A tyrosine stands out from a strand of the target, a SPOR domain-containing protein, on a surface it shares with a histidine, a leucine and several charged side chains. The starting design, a 94-residue minibinder, meets this surface mainly through its second helix. All structures and binding outcomes here are computed predictions, not measurements.

Target sequence: MAETPDPDMIEQSDNYYHVRYNDPDQFDTIRTPDWAANAAESVSEGSEVRTGQTAGSDDWLVESVLIPTEGMDEDSAKEQAQQIVEKLES

Starting binder: SLLALPREEFVREIEAVLLESAREEGVTITEKRLDLFRFDMALVYRILQRAVARGESPAELRDKSRELVVEAVKQSVPEDQRGLVDIFRRKFLQ

The two are predicted to dock like this:
């Protein structure tokens, strides 16, 4: 039931839907490891992922998924972001 | 200092250094890359403002700013344009 969390916020820039899953204020660093970038590209061409790490933790959490706006509406972007997160957390 | 600026001005100041570095290297940065860069700088700004709120020293804030900003630029630049990162680093750290 709660395997894939609902996004915290969805915003749109000129080029991307920004689907946020975790508040960046909890993180000391933000990165995109290769494994996360590969997962995003496999689901949605041109998408990006940002992961963060909290102070004192070795665990990485998904901060956000960025889905290109070209040919995409918000509902579809949310669905693709959810597929990416499912792949990252599987 | 950069950390005293509002978020939008912080991002704009660092973007200016990036664009100047790209001009020097002869590289064109696409609008999609700039969009990602601005998003990444906004994230860095939030991390740095938390450090300010914690009362980290000016030396710690300077070191943290340098590390986070340069790392974010590295993520925004294609691998075949990594010379741009070297130029950016030199300009930003001066």
């Amino acid at each position: 039931m709660a395997e894939t969390p609902d996004p915290d916020m969805i915003e749109q820039s000129d080029n991307y839907y920004h689907v946020r899953y975790n508040d960046p204020d909890q993180f000391d660093t933000i990165r995109t490891p290769d494994w996360a970038a590969n997962a995003a590209e496999s689901v949605s061409e041109g998408s990006e992922v940002r992961t963060g790490q909290t102070a004192g933790s070795d665990d990485w959490l998904v901060e956000s998924v960025l889905i290109p706006t070209e040919g995409m509406d918000e509902d579809s972007a949310k669905e693709q972001a959810q597929q990416i997160v499912e792949k990252l957390e599987s | 200092s950069l950390l005293a600026l509002p978020r939008e001005e912080f991002v704009r100041e660092i973007e200016a250094v990036l664009l100047e570095s790209a001009r020097e290297e002869g590289v064109t940065i696409t609008e999609k890359r700039l969009d990602l860069f601005r998003f990444d700088m906004a994230l860095v700004y939030r991390i740095l403002q938390r450090a300010v709120a914690r009362g980290e020293s000016p030396a710690e804030l300077r070191d943290k700013s340098r590390e986070l900003v340069v790392e974010a630029v590295k993520q925004s630049v294609p691998e075949d344009q990594r010379g741009l990162v070297d130029i950016f680093r030199r300009k930003f750290l001066q």

Each trial makes changes to the parent, the best binder so far.

## Trial 1

Problem: Is L36N/R46E predicted to hurt or help binding?

Solution: It hurts predicted binding badly. In the parent, L36 rests against target Y16 and E48, while R46 forms salt bridges with target D23 and D25. The variant cannot be placed reliably. Glutamate may repel those aspartates, but its effect cannot be separated from the loss of leucine.

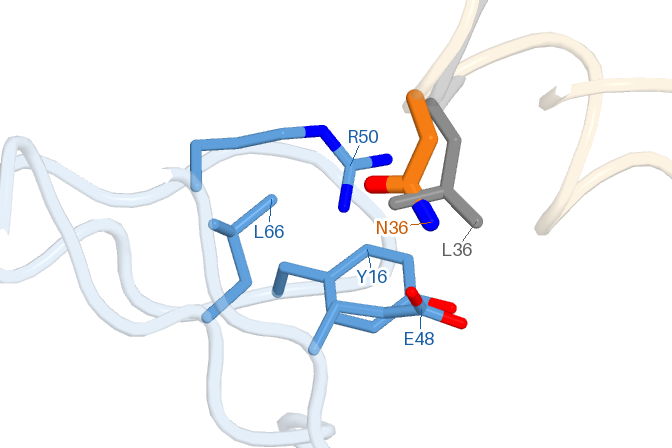
L36N on the parent's pose, with the old side chain gray, the new one orange, and target Y16, E48, R50 and L66 blue. Here and below, any dashes link polar atoms that lie close in one sampled model; a bond that most other predictions lack is treated as absent in the text.

## Trial 2

Problem: How does D35K/Q75L compare with the parent in predicted affinity?

Solution: It falls far short. Binder D35 hydrogen-bonds to target S13 and N15, and Q75, on the third helix, to target T32. No dependable complex emerges, perhaps because neither new side chain can accept a hydrogen bond.

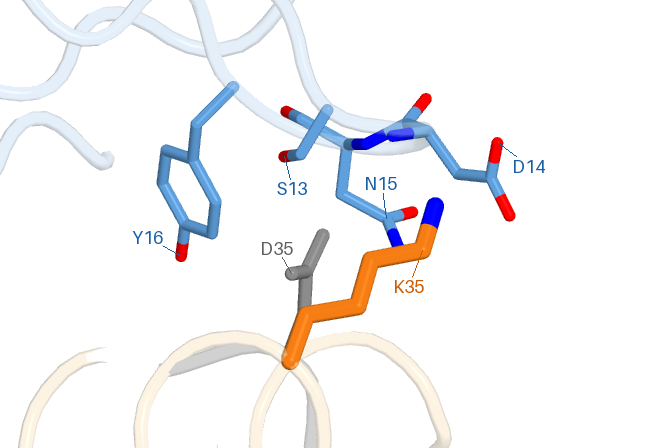
D35K on the parent's pose, near target S13, D14, N15 and Y16.

## Trial 3

Problem: Does K32M/I47N/R50Y make a weaker binder in the model?

Solution: Yes, a much weaker one is predicted. The parent's K32 touches target N15 and Y16, I47 covers target D28 through I30, and binder R50 pairs with target D28. The changes remove positive charge and a hydrophobic side chain together, and the uncertain pose cannot show which matters.

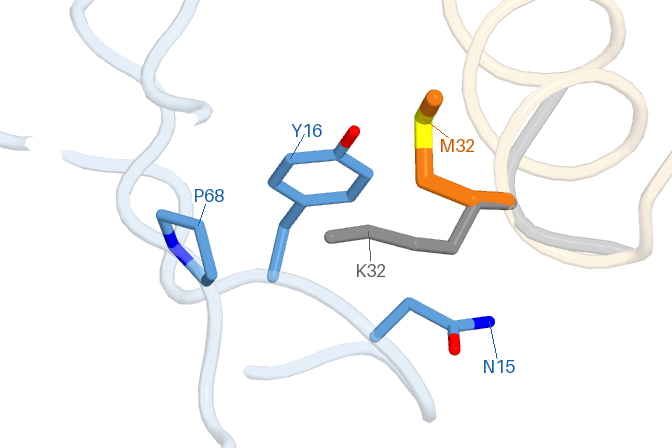
K32M on the parent's pose, beside target N15, Y16 and P68.

## Trial 4

Problem: Is E31N/D35R/L68Y harmful or helpful to the modelled complex?

Solution: Very harmful. Binder E31 and L68 only graze the target, whereas D35 bonds to target S13 and N15. Replacing that short acceptor with a long cation is the likeliest cause, though the variant has no trustworthy pose to inspect.

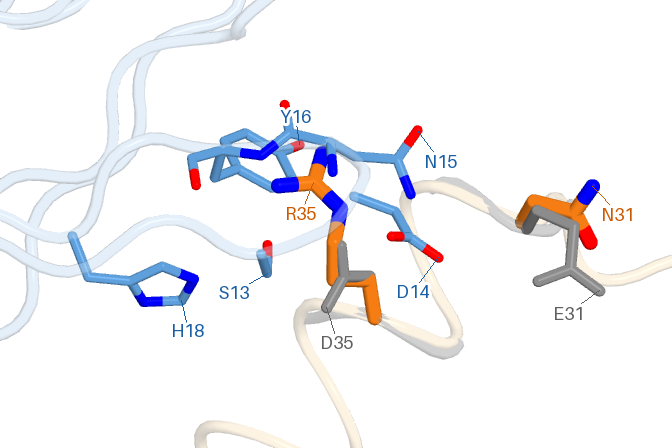
D35R/E31N on the parent's pose, near target S13, N15 and H18.

## Trial 5

Problem: Does D35E/D40A/Q75M hurt or help predicted binding?

Solution: It hurts greatly, leaving the binder's placement unresolved. D35E keeps the charge but lengthens the side chain facing target S13 and N15. D40A removes the salt bridge to target R50, and Q75M removes the amide beside target T32. Any of these could contribute.

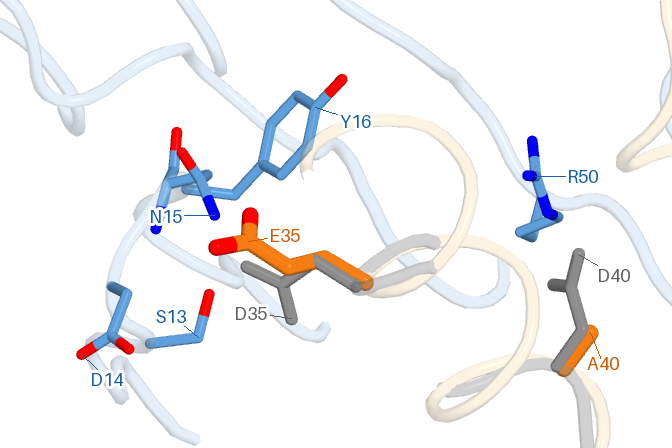
D35E/D40A on the parent's pose, with target S13, N15 and R50.

## Trial 6

Problem: How does the computed affinity of L36F/Q75F compare with the parent's?

Solution: It is far lower. Binder L36 lies against target Y16 and E48, and Q75 against target R31 and T32. Rigid, nonpolar rings may fit these partly polar spots poorly, but no convincing pose is available to check.

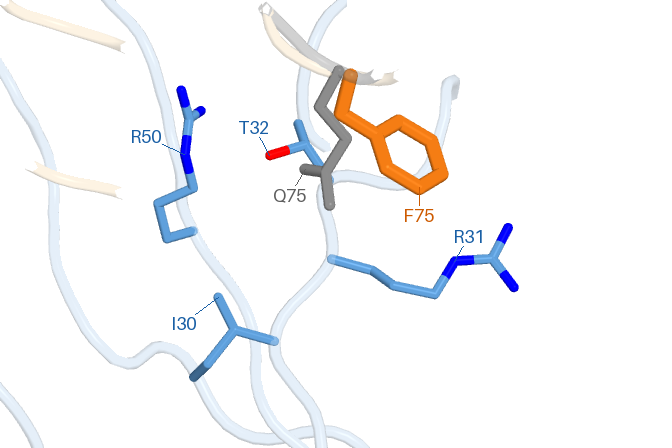
Q75F on the parent's pose, near target I30, R31, T32 and R50.

## Trial 7

Problem: Is K32R/L43A expected to weaken binding?

Solution: No, predicted binding is much stronger, and this variant becomes the parent. R32 keeps lysine's contacts with target N15 and Y16, reaches P68 and hydrogen-bonds to Y16. Where L43 presses on target P24, I30, R50 and E63, alanine touches only P24.

Elsewhere, binder L36 gains target L66, and F39 gains target E11 and S13. Removing bulk beside charged target residues may let the helix settle better, although the two changes cannot be credited separately.

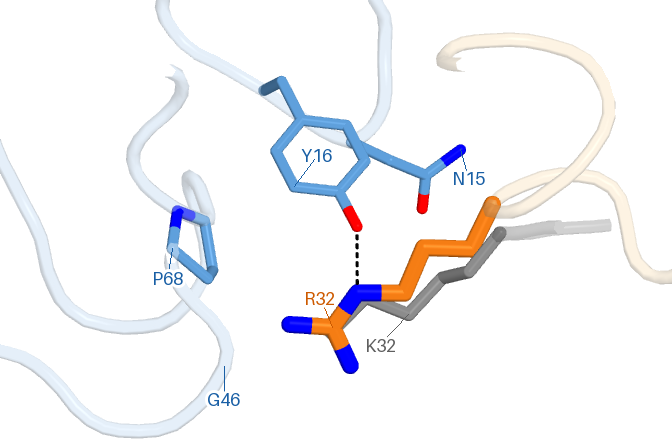
K32R with target N15, Y16, G46 and P68.

## Trial 8

Problem: Is L36S/R46M/R50K harmful or helpful to the predicted complex?

Solution: Helpful, and all three changes carry forward. S36 keeps target Y16 but gives up E48 and L66. M46 lies on target D23 and P24, without arginine's salt bridges to D23 and D25. K50 still touches target D25 but loses the hydrogen bond to its backbone. Binder I47 and R54 also let go of target D28, and Q75 loses a hydrogen bond to target T32.

These losses do not explain the gain. One possibility is relief of repulsion, since binder R46 sits close to the positive target R20 and methionine is neutral.

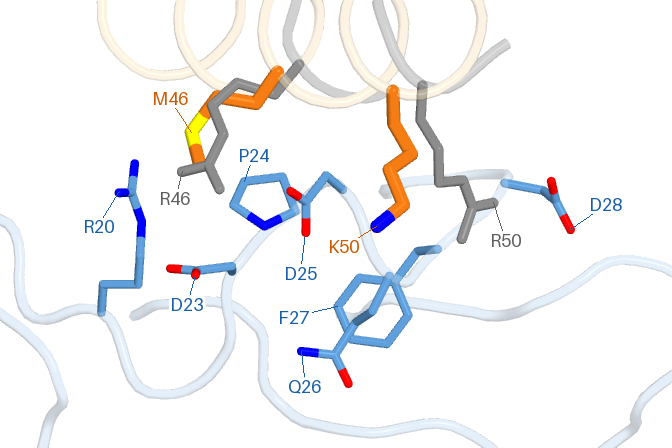
R46M/R50K with target R20, D23, P24, D25 and D28.

## Trial 9

Problem: Is E31A/S36N/F39R expected to hurt or help binding?

Solution: It hurts severely in the prediction. Binder E31 is peripheral and S36 touches target Y16, while F39 nestles among target E11, S13, H18 and L66. Exchanging that ring for a charge plausibly explains why no clear pose emerges.

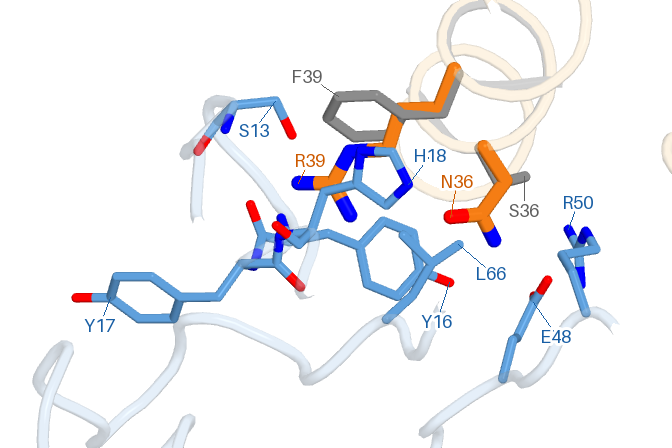
F39R/S36N on the parent's pose, near target S13, Y16, H18 and L66.

## Trial 10

Problem: Where does E31H/A43M/M46H stand against the parent in predicted affinity?

Solution: Far below it. H31, like glutamate, only brushes target N15, and H46 keeps target P24 but loses D23. M43 reaches past target P24 to I30, R50 and E63, restoring the starting leucine's contacts. This fits the idea that bulk here is a burden, without isolating it.

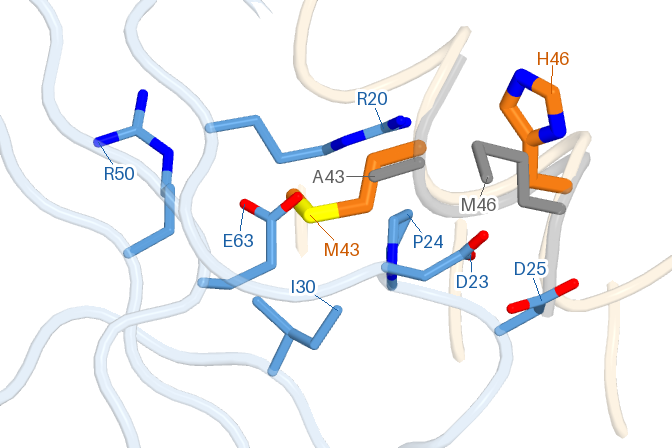
A43M/M46H with target D23, P24, I30, R50 and E63.

## Trial 11

Problem: Does S36R/A43Q/M46R weaken computed binding?

Solution: Yes, greatly, and the binding arrangement becomes uncertain. Small side chains facing target Y16 and P24 become long ones, and position 46 regains a positive charge near target R20. Crowding and repulsion are both plausible.

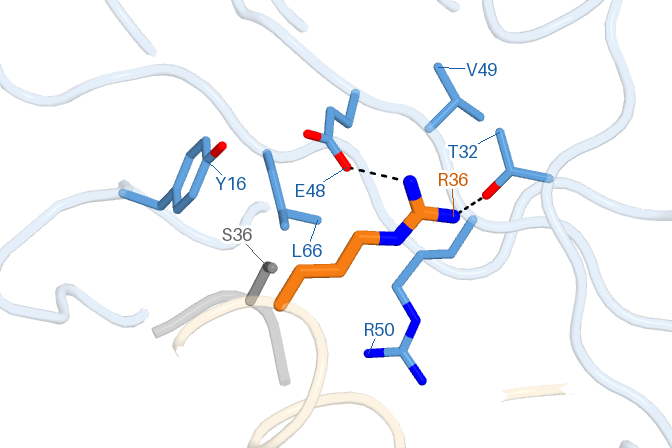
S36R with target Y16, E48, R50 and L66.

## Trial 12

Problem: Is F39M/A43M/K50H harmful or helpful to the computed complex?

Solution: Very harmful. M39 keeps target H18 and L66 but trades E11 and S13 for Y16. M43 again extends to target I30, R50 and E63, and H50 adds a hydrogen bond to the backbone of target D25. Binder K64 gains a salt bridge with target D28, yet R32, D35 and M46 lose packing against target N15, S13 and D23 respectively. The helix may be seated less well despite its new bonds.

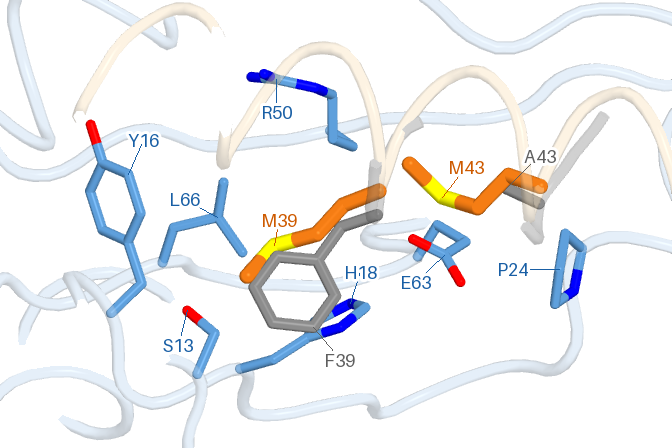
F39M/A43M with target Y16, H18, P24, E63 and L66.

## Trial 13

Problem: Does E31L/R32L/A43F hurt or help modelled binding?

Solution: It hurts badly, and no reliable pose results. Beside the peripheral E31, the parent's R32 spans target N15, Y16 and P68, while A43 meets target P24. Leucine may lack arginine's reach, and phenylalanine probably crowds the alanine site.

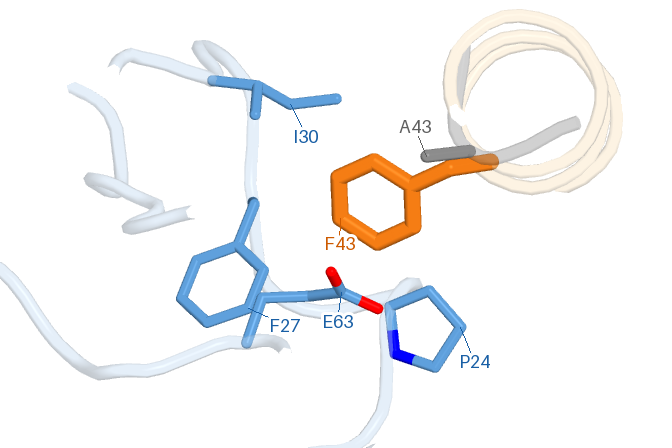
A43F with target P24, F27, I30 and E63.

## Trial 14

Problem: How does R32K/K50R/Q75F compare with the parent in expected affinity?

Solution: It falls far short, with its placement in doubt. The first two changes restore starting residues near target Y16 and D25. Q75F removes the amide that bonds to the backbone of target T32, a possible cost shared with the earlier nonpolar replacements there.

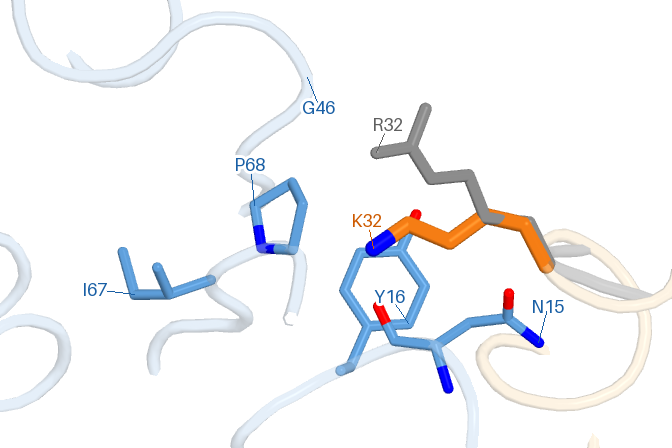
R32K on the parent's pose, beside target N15, Y16 and P68.

## Trial 15

Problem: Is F39K/I47L predicted to make a weaker binder?

Solution: Yes, a far weaker one in the model. F39K puts a flexible cation where a ring meets target H18 and L66, and I47L shifts the branching against target P24 and I30. Losing the ring seems the larger disturbance, but there is no credible pose to confirm it.

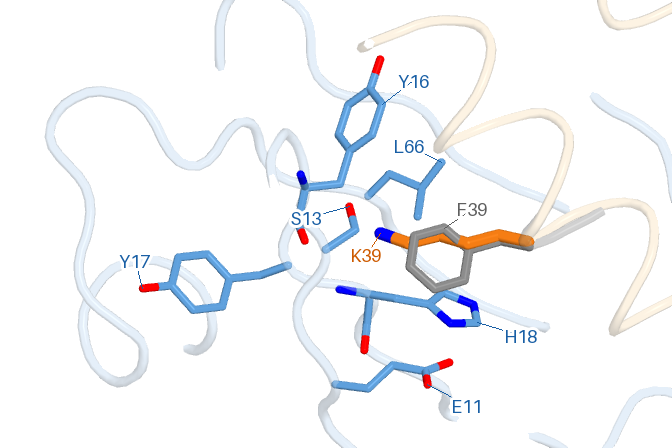
F39K on the parent's pose, among target E11, S13, H18 and L66.

## Trial 16

Problem: Does D35P/I47L/L68I harm or help the predicted complex?

Solution: It does great harm, and the pose is unresolved. Proline cannot reproduce the hydrogen bonds from D35 to target S13 and N15, and may distort the helix. The changes at I47, against target P24 and I30, and L68, which skims target D28, are chemically milder.

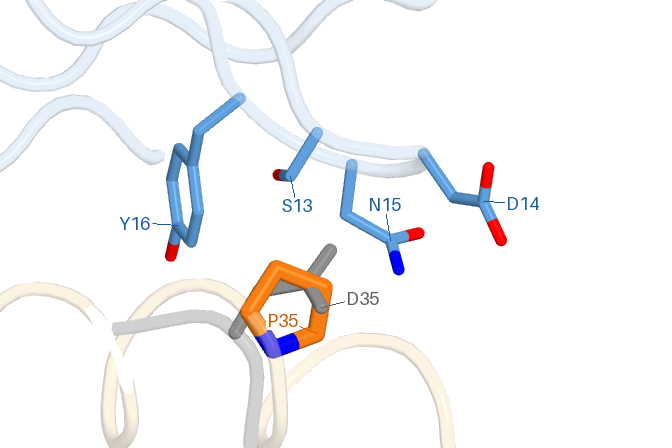
D35P on the parent's pose, near target S13, D14, N15 and Y16.

## Trial 17

Problem: Does E31H/D35R hurt or help computed binding?

Solution: It hurts severely, leaving no well-defined complex. Binder E31 hardly reaches target N15, so suspicion falls on losing D35, which bonds to target S13 and N15 and rests against Y16. Arginine reverses the charge and is probably too long for this loop.

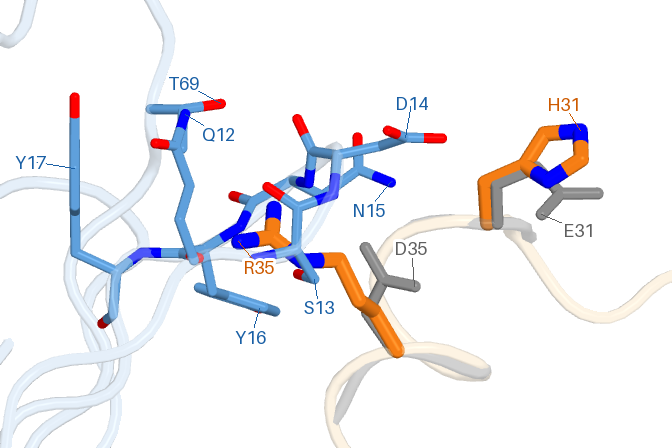
D35R/E31H on the parent's pose, with target S13, N15 and Y16.

## Trial 18

Problem: How does the predicted affinity of R32K/S36M compare with the parent's?

Solution: It falls short. K32 holds target N15 and Y16 but loses P68, while M36 leaves target Y16 for E48 and L66. Binder Q75 also loses its bond to the backbone of target T32. Arginine's longer reach may matter, though S36M could share the blame.

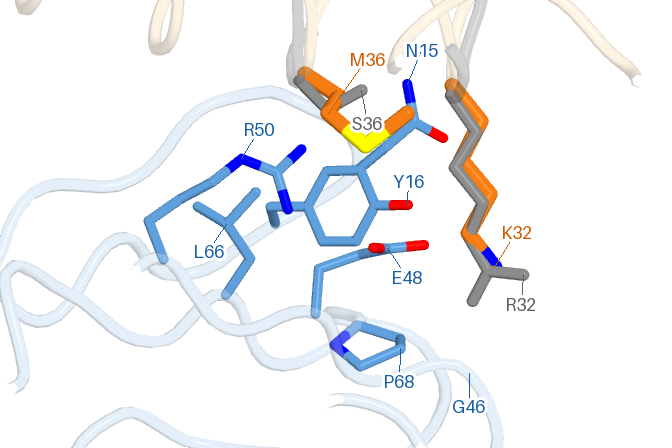
R32K/S36M with target N15, Y16, E48, L66 and P68.

## Trial 19

Problem: Does E31K/S36M/F39T weaken predicted binding?

Solution: Yes, by a wide margin, and the binder cannot be positioned with confidence. E31K lies at the fringe, and S36M adds bulk beside target Y16. Threonine is probably too small to replace F39 across target E11, S13, H18 and L66.

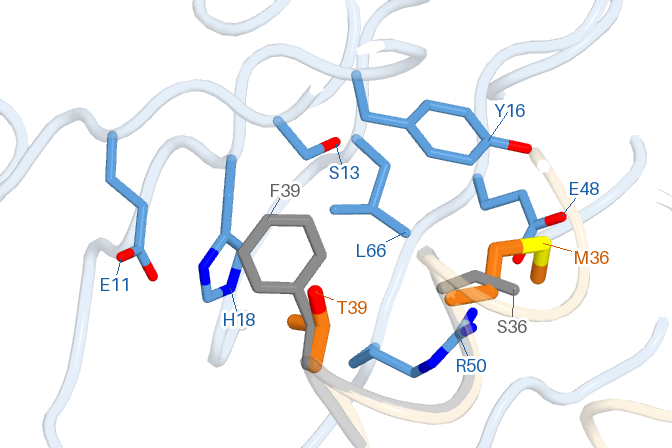
F39T/S36M on the parent's pose, near target E11, S13, Y16, H18 and L66.

## What the target wants

The best design comes from trial 8 and carries K32R/L36S/L43A/R46M/R50K. It is predicted to bind far better than the start, with a confidently modelled interface.

Final binder: SLLALPREEFVREIEAVLLESAREEGVTITERRLDSFRFDMAAVYMILQKAVARGESPAELRDKSRELVVEAVKQSVPEDQRGLVDIFRRKFLQ

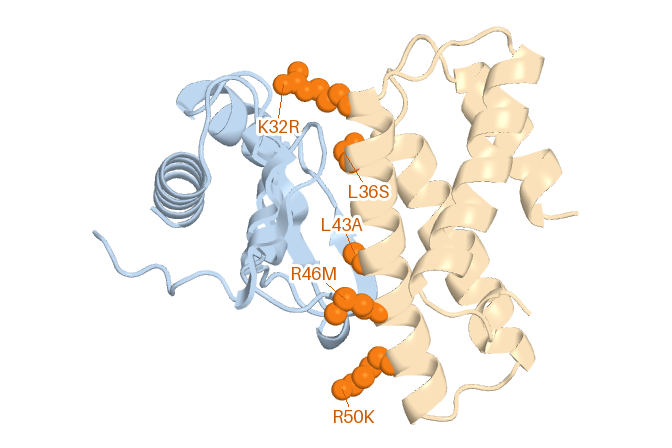
The final complex, with the target pale blue, the binder pale orange and side chains that differ from the start as orange spheres.

Every trial combines changes, so preferences at single positions are inferences. Around target Y16, the predictions favor a long arginine at binder position 32 that reaches target P68, a short aspartate at 35 that bonds to target S13 and N15, and a phenylalanine at 39 against target H18 and L66. Serine suffices at 36.

Farther along the helix, they favor a small alanine at 43 and a neutral methionine at 46 beside target P24, isoleucine at 47 against target P24 and I30, and lysine at 50 by target D25. The best design also retains D40, paired with target R50, and Q75, bonded to the backbone of target T32.

The predictions disfavor variants that replace D35 or F39, enlarge A43 or make position 75 nonpolar. Extra contacts and salt bridges do not by themselves improve predicted binding, which appears to depend more on how well the whole helix sits.